# Two Helices on a DUF1694 Domain: A Study in Molecular Recognition

The target is a DUF1694 domain-containing protein from Bacillaceae.

Target sequence: MARDVNEVLEHAIRGGLETKPAERRIFLTTIAERLHLALTINQVRSNVIYSEVERALKAKPNIQMFINGQLAYSDYNEYVKLAMINNIPYTVVSATTDTPFGLVIANQNMPVETNHPYIEDDIHKQDIERY

Starting binder sequence: SDEEKQFRIARAIYRRNVKEYKRLVKELEEEKEGDGDSDGDDDDEVDELEYQIQKIKPKIIRLLLILRAYYREERKKQ

Co-folded model of the target and the binder:
């Protein structure tokens, strides 16, 4: 008996469920559906402070911030100050090179409507390509 | 196994999205090369194509990263 069309569609949609272990490695313990913003390691290390971080920290409800422990405190301290000012919890996760990402902002427990959580500048593109 | 099947599905979706991305870029280039100049309808078509391109790019990035994560895990097992 051929499978129901709804079952096929549900399986394709739930493909994200089957990929969650990989997503948790990539997105510093969170998953793609919750993601508001992701900065690569060298975006965080850059001398530029990405204003998109402050905008997300101020505008998005029920969020948290994760930081790759590979980074030194001097790389991310300005973003931690912004999180503290806005009462956003943050966690520095164990250092890992299994991801190009250094900092993510995500909803704590629900999917978000954000379509494009990346800032695709030259630094981002280099880090993604090298991963 | 179920993991391999799921990653083959993700790879198929990735390839389909890359193909669609390339199609959209080609259509955008063709629309911009048209002789139309001040027609608002031409601008609306460019805007729609640009919107669709921006919408598909993060899907491609996510799928690429997932596929690379799978290959990195497989290499660790060897």
């Amino acid at each position: 008996m051929a499978r129901d069309v709804n079952e096929v569609l549900e399986h394709a949609i739930r493909g994200g469920l089957e990929t969650k272990p990989a997503e948790r490695r990539i997105f510093l313990t969170t998953i793609a559906e919750r993601l508001h913003l992701a900065l690569t390691i060298n975006q965080v290390r850059s001398n530029v402070i990405y204003s998109e971080v402050e905008r997300a920290l101020k505008a998005k409800p029920n969020i948290q911030m994760f930081i790759n422990g590979q980074l030194a405190y001097s790389d991310y301290n300005e973003y931690v100050k912004l999180a503290m000012i806005n009462n956003i919890p943050y966690t520095v996760v164990s250092a890992t090179t299994d991801t190009p990402f250094g900092l993510v902002i995500a909803n704590q427990n629900m999917p978000v409507e954000t379509n494009h959580p990346y800032i695709e500048d030259d630094i981002h593109k280099q880090d993604i390509e090298r991963y | 196994s179920d993991e391999e099947k799921q990653f083959r599905i993700a790879r198929a979706i990735y390839r389909r999205n890359v193909k669609e991305y390339k199609r959209l870029v080609k259509e955008l280039e063709e629309e911009k090369e048209g002789d139309g100049d001040s027609d608002g309808d031409d601008d609306d078509e460019v805007d729609e194509l640009e919107y669709q391109i921006q919408k598909i790019k993060p899907k491609i990035i996510r799928l690429l990263l997932i596929l690379r994560a799978y290959y990195r895990e497989e290499r660790k097992k060897q």

Every structure and outcome below is computed by a structure prediction model, and none has been checked by experiment.

## Helix 2 over the target's helical bed

Round 1 makes two edits in the binder's second helix, arginine 62 to leucine and lysine for arginine at position 68. The edited design is predicted to bind better than the start, and both edits are carried forward in the new template. Arg62 rests only on target Ala32, whereas Leu62 also reaches target Phe27. Lys68 keeps its side-chain hydrogen bonds to the backbone of target Ile128 and Tyr131 and adds one to Glu129. A likely reason is that an apolar side chain suits Phe27 and Ala32 better than a charged one, though the two edits are not separated.

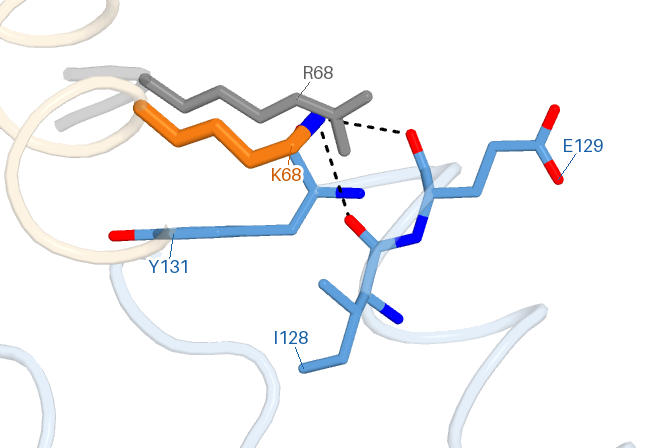
Arginine 68 to lysine beside target Ile128, Glu129 and Tyr131, with the old side chain in gray, the new one in orange and the target's residues in blue. These views use one predicted model apiece and draw its polar contacts as dashes; only those that persist from model to model count as bonds in the text.

Round 2 combines glutamine 6 to arginine in helix 1 with three edits in helix 2: glutamine 54 to arginine, leucine 62 to phenylalanine and isoleucine 66 to valine. The modelled interaction gets weaker, and the template stands. Gln6 hydrogen-bonds the backbone of target Gly16; Arg6 loses that bond and lies against Leu17 and Glu18. Arg54 gains contact with His116, and Phe62 adds Glu23 to Phe27 and Ala32. Val66, however, gives up Thr19 and only grazes Ile26, perhaps because valine is smaller than isoleucine.

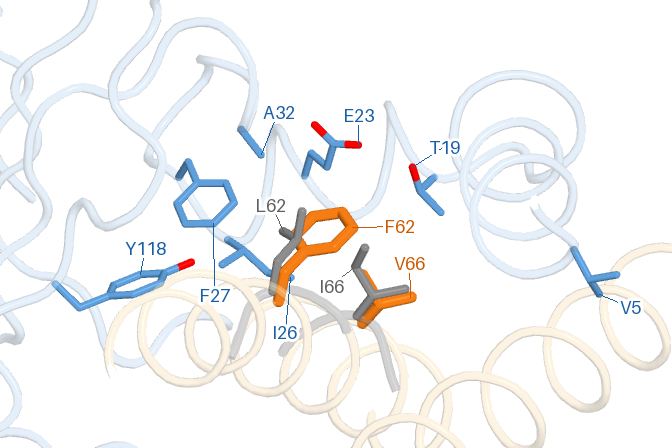
Leucine 62 to phenylalanine and isoleucine 66 to valine, near target Thr19, Glu23, Ile26, Phe27 and Ala32.

Round 3 changes alanine 10 to leucine in helix 1 and alanine 69 to lysine in helix 2. This pair is predicted to be deleterious, so neither edit is kept. Leu10 stays on target Leu17, as Ala10 does. At position 69, alanine sits against target Ile26, while lysine moves to Ala22 and Arg25 as the whole pose shifts. Lysine and Arg25 are both positively charged, and their repulsion may contribute to the loss.

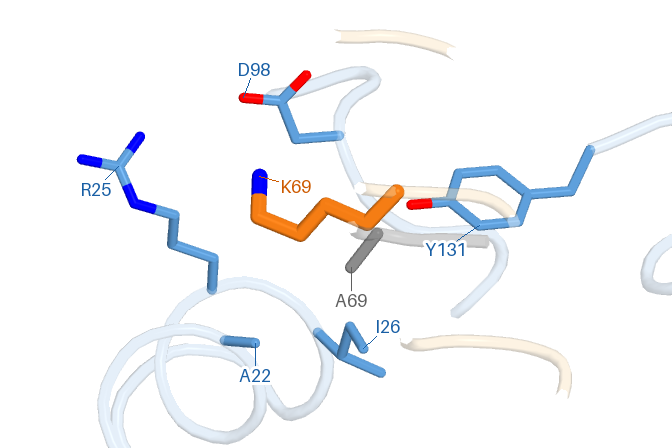
Alanine 69 to lysine, near target Ala22, Arg25, Ile26 and Asp98.

## The start of helix 2 and the Asn115–Tyr118 loop

Round 4 brings four edits: glutamine 6 to aspartate, proline 58 to asparagine, lysine 59 to histidine and leucine 63 to valine. By the model the result is neutral, and the template is unchanged. Pro58 lies on target His116 and Tyr118; Asn58 instead hydrogen-bonds the backbone of Asn115 and touches Pro117. Against that gain, His59 loses the salt bridge that Lys59 makes with target Glu7, Val63 loses Val8, and Asp6 gives up the bond to Gly16. Gains and losses may simply offset one another in the shifted pose.

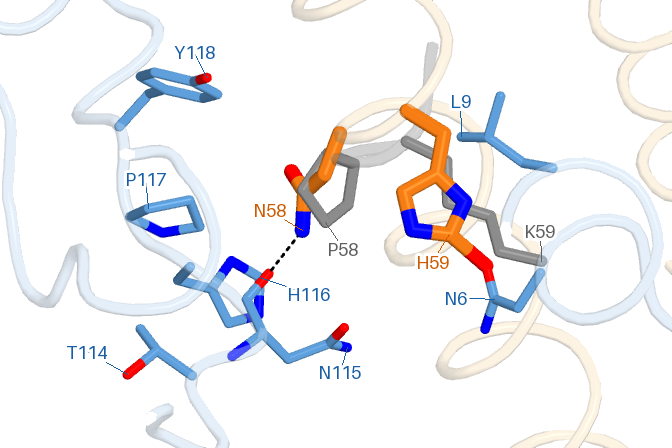
Proline 58 to asparagine and lysine 59 to histidine, near target Asn115, His116, Pro117 and Tyr118.

Round 5 pairs valine 25 to lysine, in helix 1, with isoleucine 61 to phenylalanine, in helix 2. The change makes little difference to predicted binding, and the template is retained. Position 25 has no steady target contact with either residue. Ile61 touches target Tyr118 and Glu120; Phe61 keeps Tyr118 but exchanges Glu120 for His124 and Ile128. One apolar side chain replaces another here, which may be why the site tolerates the swap, although the pose shifts and Lys57 loses its salt bridge with Glu120.

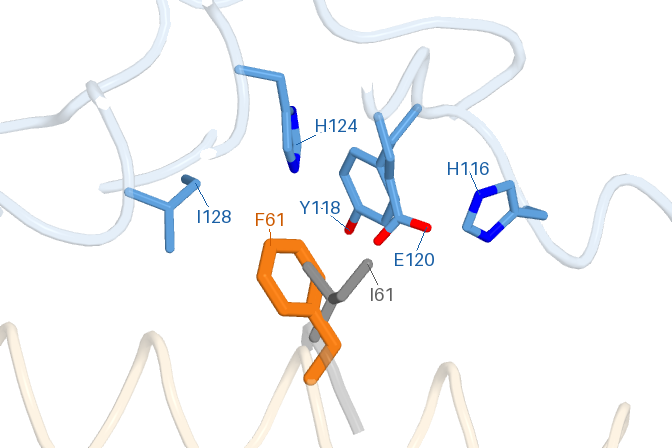
Isoleucine 61 to phenylalanine, near target Tyr118, Glu120, His124 and Ile128.

## The pocket around Leu65

In round 6, leucine 65 becomes tyrosine and isoleucine 66 becomes methionine. The variant is far less likely to bind, by the model, and the template stays in place. Leu65 nestles among target Ile26, Phe27, Pro100, Phe101 and Tyr131, while Ile66 covers Thr19. The model finds no reliable placement for the new pair, so their contacts cannot be compared. Tyrosine's polar hydroxyl may fit poorly in so apolar a setting, but the methionine could also share the blame.

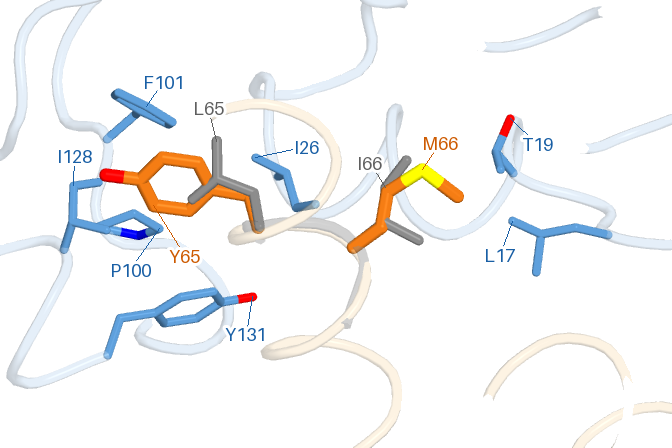
Leucine 65 to tyrosine and isoleucine 66 to methionine, laid onto the earlier design's pose near target Thr19, Ile26, Pro100, Phe101 and Tyr131.

Round 7 carries lysine 59 to glutamine, isoleucine 61 to glutamate, leucine 62 to arginine and leucine 63 to methionine. Predicted binding drops sharply, and none of the four is adopted. Glu61 merely brushes target His116 and Tyr118, Arg62 keeps Ala32 but loses Phe27, and Gln59 no longer pairs with Glu7. The pose moves, and binder Gln6 and Ala10 leave target Leu17. Placing charges at two apolar contact positions is a plausible cause.

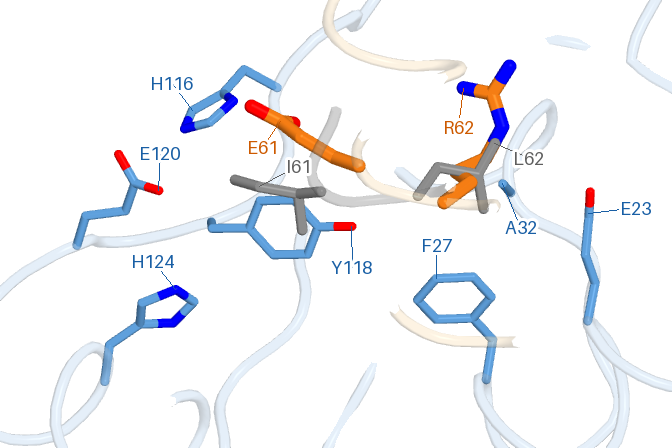
Isoleucine 61 to glutamate and leucine 62 to arginine, near target Phe27, Ala32, His116, Tyr118 and Glu120.

Round 8 tests lysine 59 to threonine together with leucine 65 to glutamine. The outcome is a large predicted loss, and the template does not change. Once more the model cannot settle on a dependable pose, so there are no new contacts to read. In the template, Lys59 pairs with target Glu7 and Leu65 fills the apolar pocket. Glutamine's polar side chain is probably a poor match for that pocket, though threonine's part remains unknown.

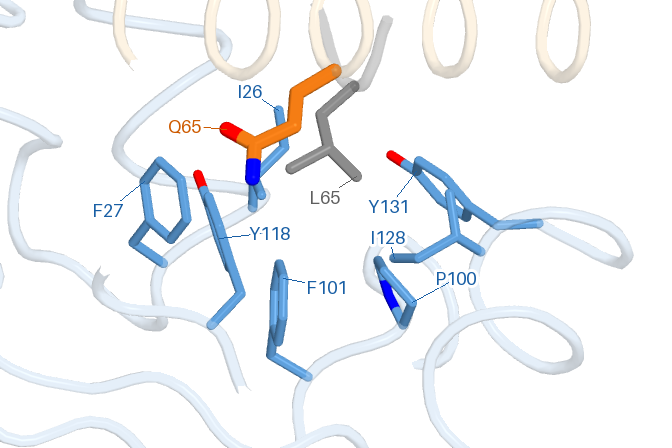
Leucine 65 to glutamine, laid onto the earlier design's pose near target Ile26, Phe27, Pro100, Phe101 and Tyr131.

Round 9 alters isoleucine 13 to aspartate in helix 1, and lysine 59 to isoleucine, isoleucine 61 to phenylalanine and leucine 62 to asparagine in helix 2. The design is predicted to bind worse, and the template holds. Asp13 loses target Ala12, and Ile59 loses Glu7 and Val8. Phe61 keeps Tyr118 and reaches Ile128. Asn62 forms a hydrogen bond with Tyr118 but abandons Phe27 and Ala32. That one polar contact may not repay the lost apolar cover, even with a new salt bridge between binder Glu3 and target Arg25.

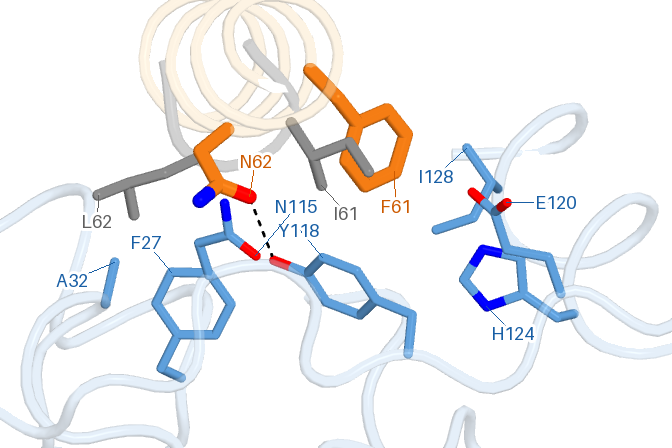
Isoleucine 61 to phenylalanine and leucine 62 to asparagine, near target Phe27, Ala32, Tyr118 and Ile128.

## The far end of helix 2, by Arg25 and Asp98

Round 10 edits helix 2 alone: proline 58 to asparagine, lysine 59 to tyrosine, isoleucine 66 to leucine and alanine 69 to leucine. The modelled interaction gets stronger, and all four edits enter the new template. Asn58 again hydrogen-bonds the backbone of target Asn115 and touches Pro117, while Tyr59 has no steady partner. Leu66 covers Ala22 as well as Thr19. Leu69 spans Ala22, Arg25, Ile26 and Asp98, where Ala69 meets only Ile26. The larger side chain at 69 plausibly helps by covering more surface, but no single edit is isolated.

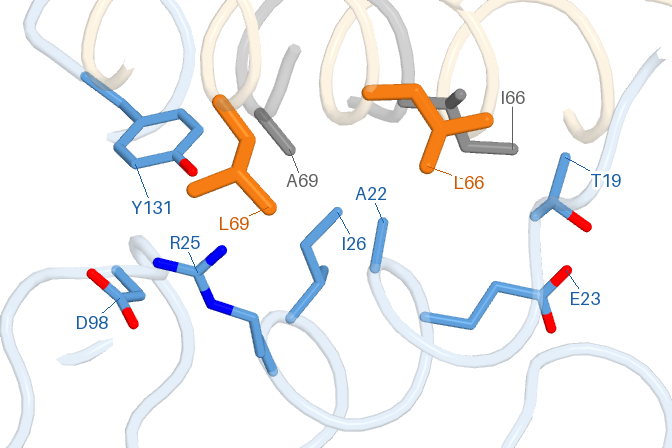
Isoleucine 66 to leucine and alanine 69 to leucine, near target Thr19, Ala22, Arg25, Ile26 and Asp98.

Round 11 turns leucine 69 into tyrosine and arginine 72 into leucine. The pair is predicted to be deleterious, and the template is kept. Tyr69 holds Ala22, Arg25 and Ile26 of the target but loses Asp98. Arg72 hydrogen-bonds the backbone of target Thr97 and lies on Tyr131; Leu72 retains only Tyr131. Leucine's side chain cannot form a hydrogen bond, which may account for part of the decline.

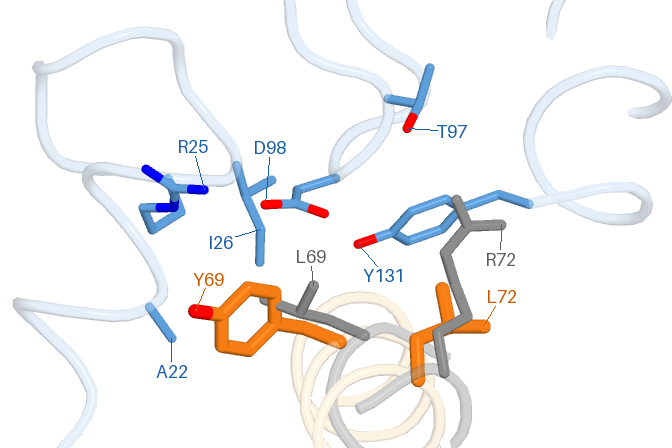
Leucine 69 to tyrosine and arginine 72 to leucine, near target Ala22, Arg25, Ile26, Thr97, Asp98 and Tyr131.

Round 12 introduces alanine 10 to tryptophan, lysine 68 to methionine, tyrosine 70 to phenylalanine and arginine 72 to phenylalanine. Binding becomes much less likely, by the model, and the template persists. No trustworthy pose emerges. In the template, Lys68 bonds to the backbone of target Ile128, Glu129 and Tyr131, Arg72 bonds to that of Thr97, and Tyr70 touches Ala22. Methionine and phenylalanine side chains cannot replace those hydrogen bonds, a likely handicap, but bulky Trp10 may matter too.

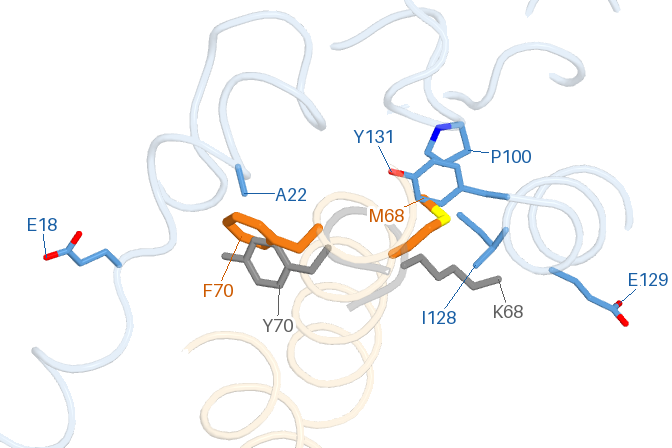
Lysine 68 to methionine and tyrosine 70 to phenylalanine, laid onto the earlier design's pose near target Ala22, Ile128, Glu129 and Tyr131.

## Position 58 and its surroundings

Round 13 changes asparagine 58 to aspartate and leucine 63 to methionine. Predicted binding is far worse, and the template is not updated. Asp58 lets go of target Asn115 and Pro117 and turns to His116, bonding to both its backbone and its side chain. Met63, like Leu63, makes only marginal contact. Nothing in these contacts explains so large a fall.

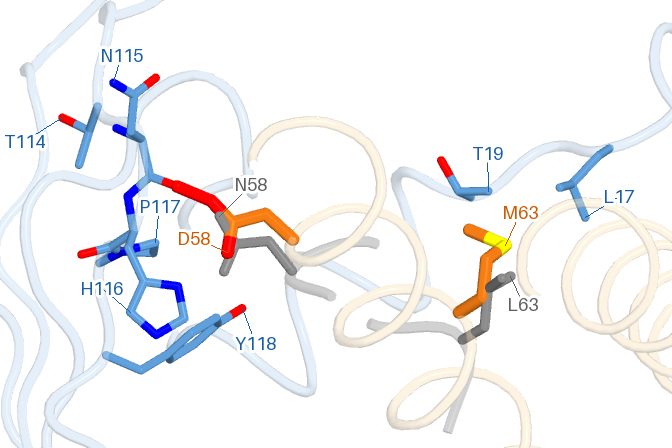
Asparagine 58 to aspartate and leucine 63 to methionine, near target Leu17, Asn115, His116 and Pro117.

Round 14 joins glycine 36 to aspartate, in the loop between the helices, with glutamine 54 to asparagine. The edits are predicted to be neutral, and the template carries on as before. Residue 36 touches nothing on the target in either form. Asn54 stays against target Asn115 and His116, as Gln54 does, and adds hydrogen bonds to the backbone and side chain of Asn115. The two side chains are chemically alike, which may explain the small effect; the extra bonds bring no clear predicted benefit.

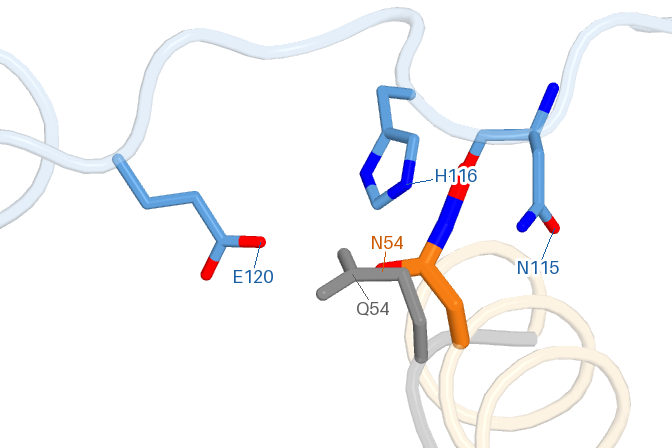
Glutamine 54 to asparagine, near target Asn115, His116 and Glu120.

Round 15 mixes three helix 1 edits, glutamine 6 to valine, isoleucine 9 to leucine and isoleucine 13 to leucine, with asparagine 58 to alanine in helix 2. Predicted binding is about level with the template, which remains in use. Val6 keeps target Leu17 without the backbone hydrogen bonds to Gly16 and Glu18. Leu9 and Leu13 still make apolar contacts, now including target Ile13. Ala58 loses the bond to Asn115 and rests on His116 and Tyr118. Preserved apolar contact may compensate for the lost hydrogen bonds.

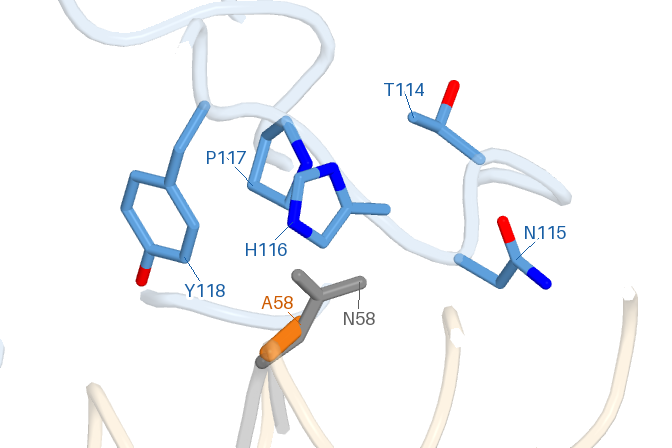
Asparagine 58 to alanine, near target Asn115, His116, Pro117 and Tyr118.

## Helix 1 on Leu17, and helix 2 opposite

Round 16 assembles isoleucine 13 to aspartate, valine 46 to isoleucine, asparagine 58 to leucine and leucine 62 to asparagine. The modelled interaction weakens, and the template survives intact. Asp13 still touches target Leu17, and residue 46 has no steady contact. Leu58 gains Tyr118 but forfeits the hydrogen bond to Asn115. Asn62 again bonds to Tyr118 while leaving Glu23, Phe27 and Ala32, an exchange of apolar cover for polarity that may be costly.

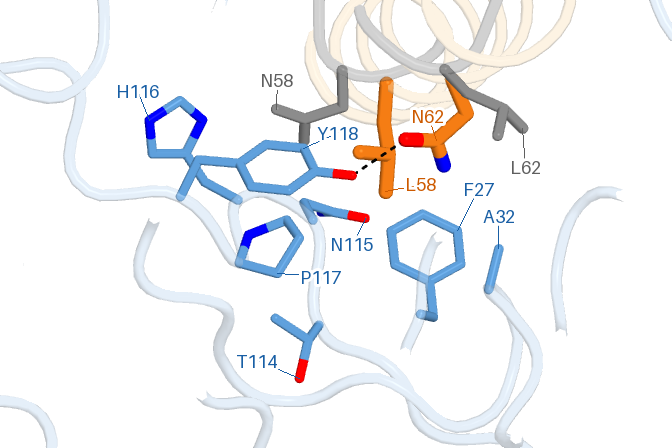
Asparagine 58 to leucine and leucine 62 to asparagine, near target Phe27, Ala32, Asn115, Pro117 and Tyr118.

Round 17 repeats asparagine 58 to leucine and leucine 62 to asparagine, now with isoleucine 9 to lysine and aspartate 39 to serine. The design is predicted to bind much worse, and the template is preserved. The changes at 58 and 62 cost the same hydrogen bond and the same apolar contacts as before. Ile9 covers target Gly16 and Leu17, but Lys9 only skims Gly15 and Gly16. A charged side chain is probably ill suited to Leu17. Position 39 lies off the interface.

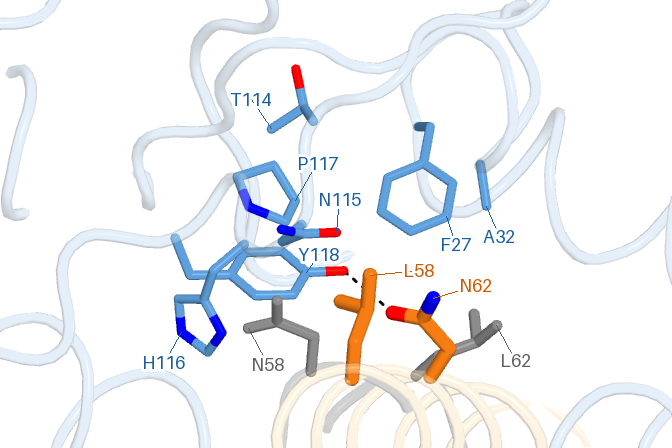
Asparagine 58 to leucine and leucine 62 to asparagine, here alongside edits at 9 and 39, near target Phe27, Ala32, Asn115, Pro117 and Tyr118.

Round 18 applies alanine 10 to valine, leucine 62 to tryptophan, leucine 69 to isoleucine and arginine 72 to glutamine. The model predicts a severe loss, and the template goes forward unaltered. Val10 remains marginal. Trp62 swaps target Ala32 for Thr19, Ile69 loses Asp98, and Gln72 drops the bond to Thr97 and hardly meets Tyr131. Glutamine is shorter than arginine and uncharged, so weaker anchoring there is one plausible factor among several.

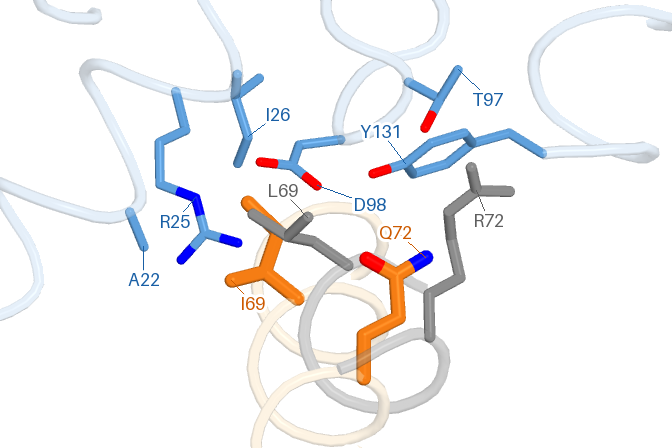
Leucine 69 to isoleucine and arginine 72 to glutamine, near target Ala22, Arg25, Ile26, Thr97, Asp98 and Tyr131.

Round 19 shortens isoleucine 9 to alanine and changes glutamate 48 to leucine. The result is predicted to be deleterious, and the template stands. Ala9 loses target Gly16 and scarcely reaches Leu17, while Gln6 loses its bond to the backbone of Gly16. Position 48 has no steady target contact in either form. Alanine is probably too small to cover what isoleucine covers.

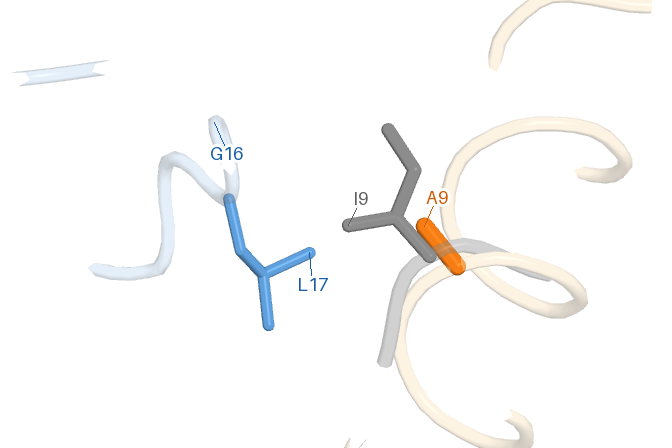
Isoleucine 9 to alanine, near target Gly16 and Leu17.

## The whole interface

The best design overall is the one from round 10, and it is predicted to bind far better than the start. It carries leucine 62, lysine 68, asparagine 58, tyrosine 59, leucine 66 and leucine 69.

Final binder sequence: SDEEKQFRIARAIYRRNVKEYKRLVKELEEEKEGDGDSDGDDDDEVDELEYQIQKIKNYIILLLLLLKLYYREERKKQ

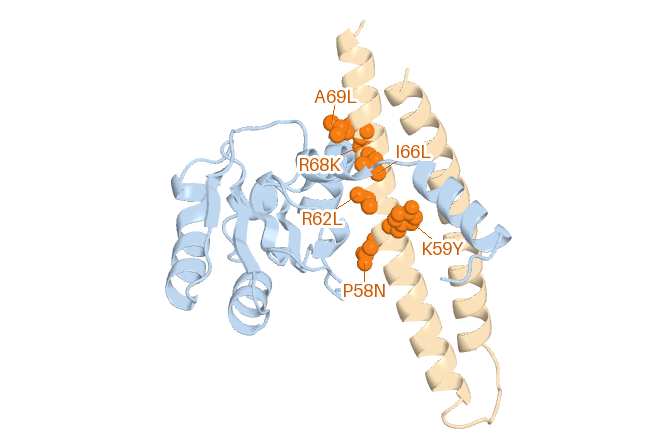
The whole final complex, with the target in pale blue, the binder in pale orange and the side chains that differ from the start as orange spheres.

## What this target wants from a binder

The predictions favor an apolar stripe along helix 2. Leucine at 65 fits the pocket of target Ile26, Pro100, Phe101 and Tyr131; tyrosine and glutamine there both come with a lost pose. Leucine at 62 suits Phe27 and Ala32, and every polar, charged or aromatic replacement tried after round 1 belongs to a weaker design. Leucine at 66 and 69 covers the surface from Thr19 to Asp98, while lysine, tyrosine and isoleucine at 69 all appear in losing combinations. Position 61 accepts phenylalanine in one neutral round, but glutamate accompanies a large loss.

Around this stripe, the predictions favor side chains that hydrogen-bond the target's backbone: lysine at 68 for Ile128, Glu129 and Tyr131, and arginine at 72 for Thr97. Each replacement that drops these bonds fares worse, always in company with other edits. Position 58 is less strict, since asparagine and alanine both serve, whereas aspartate is best avoided and leucine is doubtful. Glutamine 54 can become asparagine without clear cost.

On helix 1, position 9 wants a sizeable apolar residue against Leu17: leucine is tolerated, alanine and lysine are not favored. Position 13 likewise accepts leucine, and aspartate appears only in weaker designs. Position 6 is more forgiving, and the salt bridge from Lys59 to Glu7 seems dispensable, since the best design lacks it. Most of these lessons rest on edits made together, so they are guides to what to test next, not settled rules.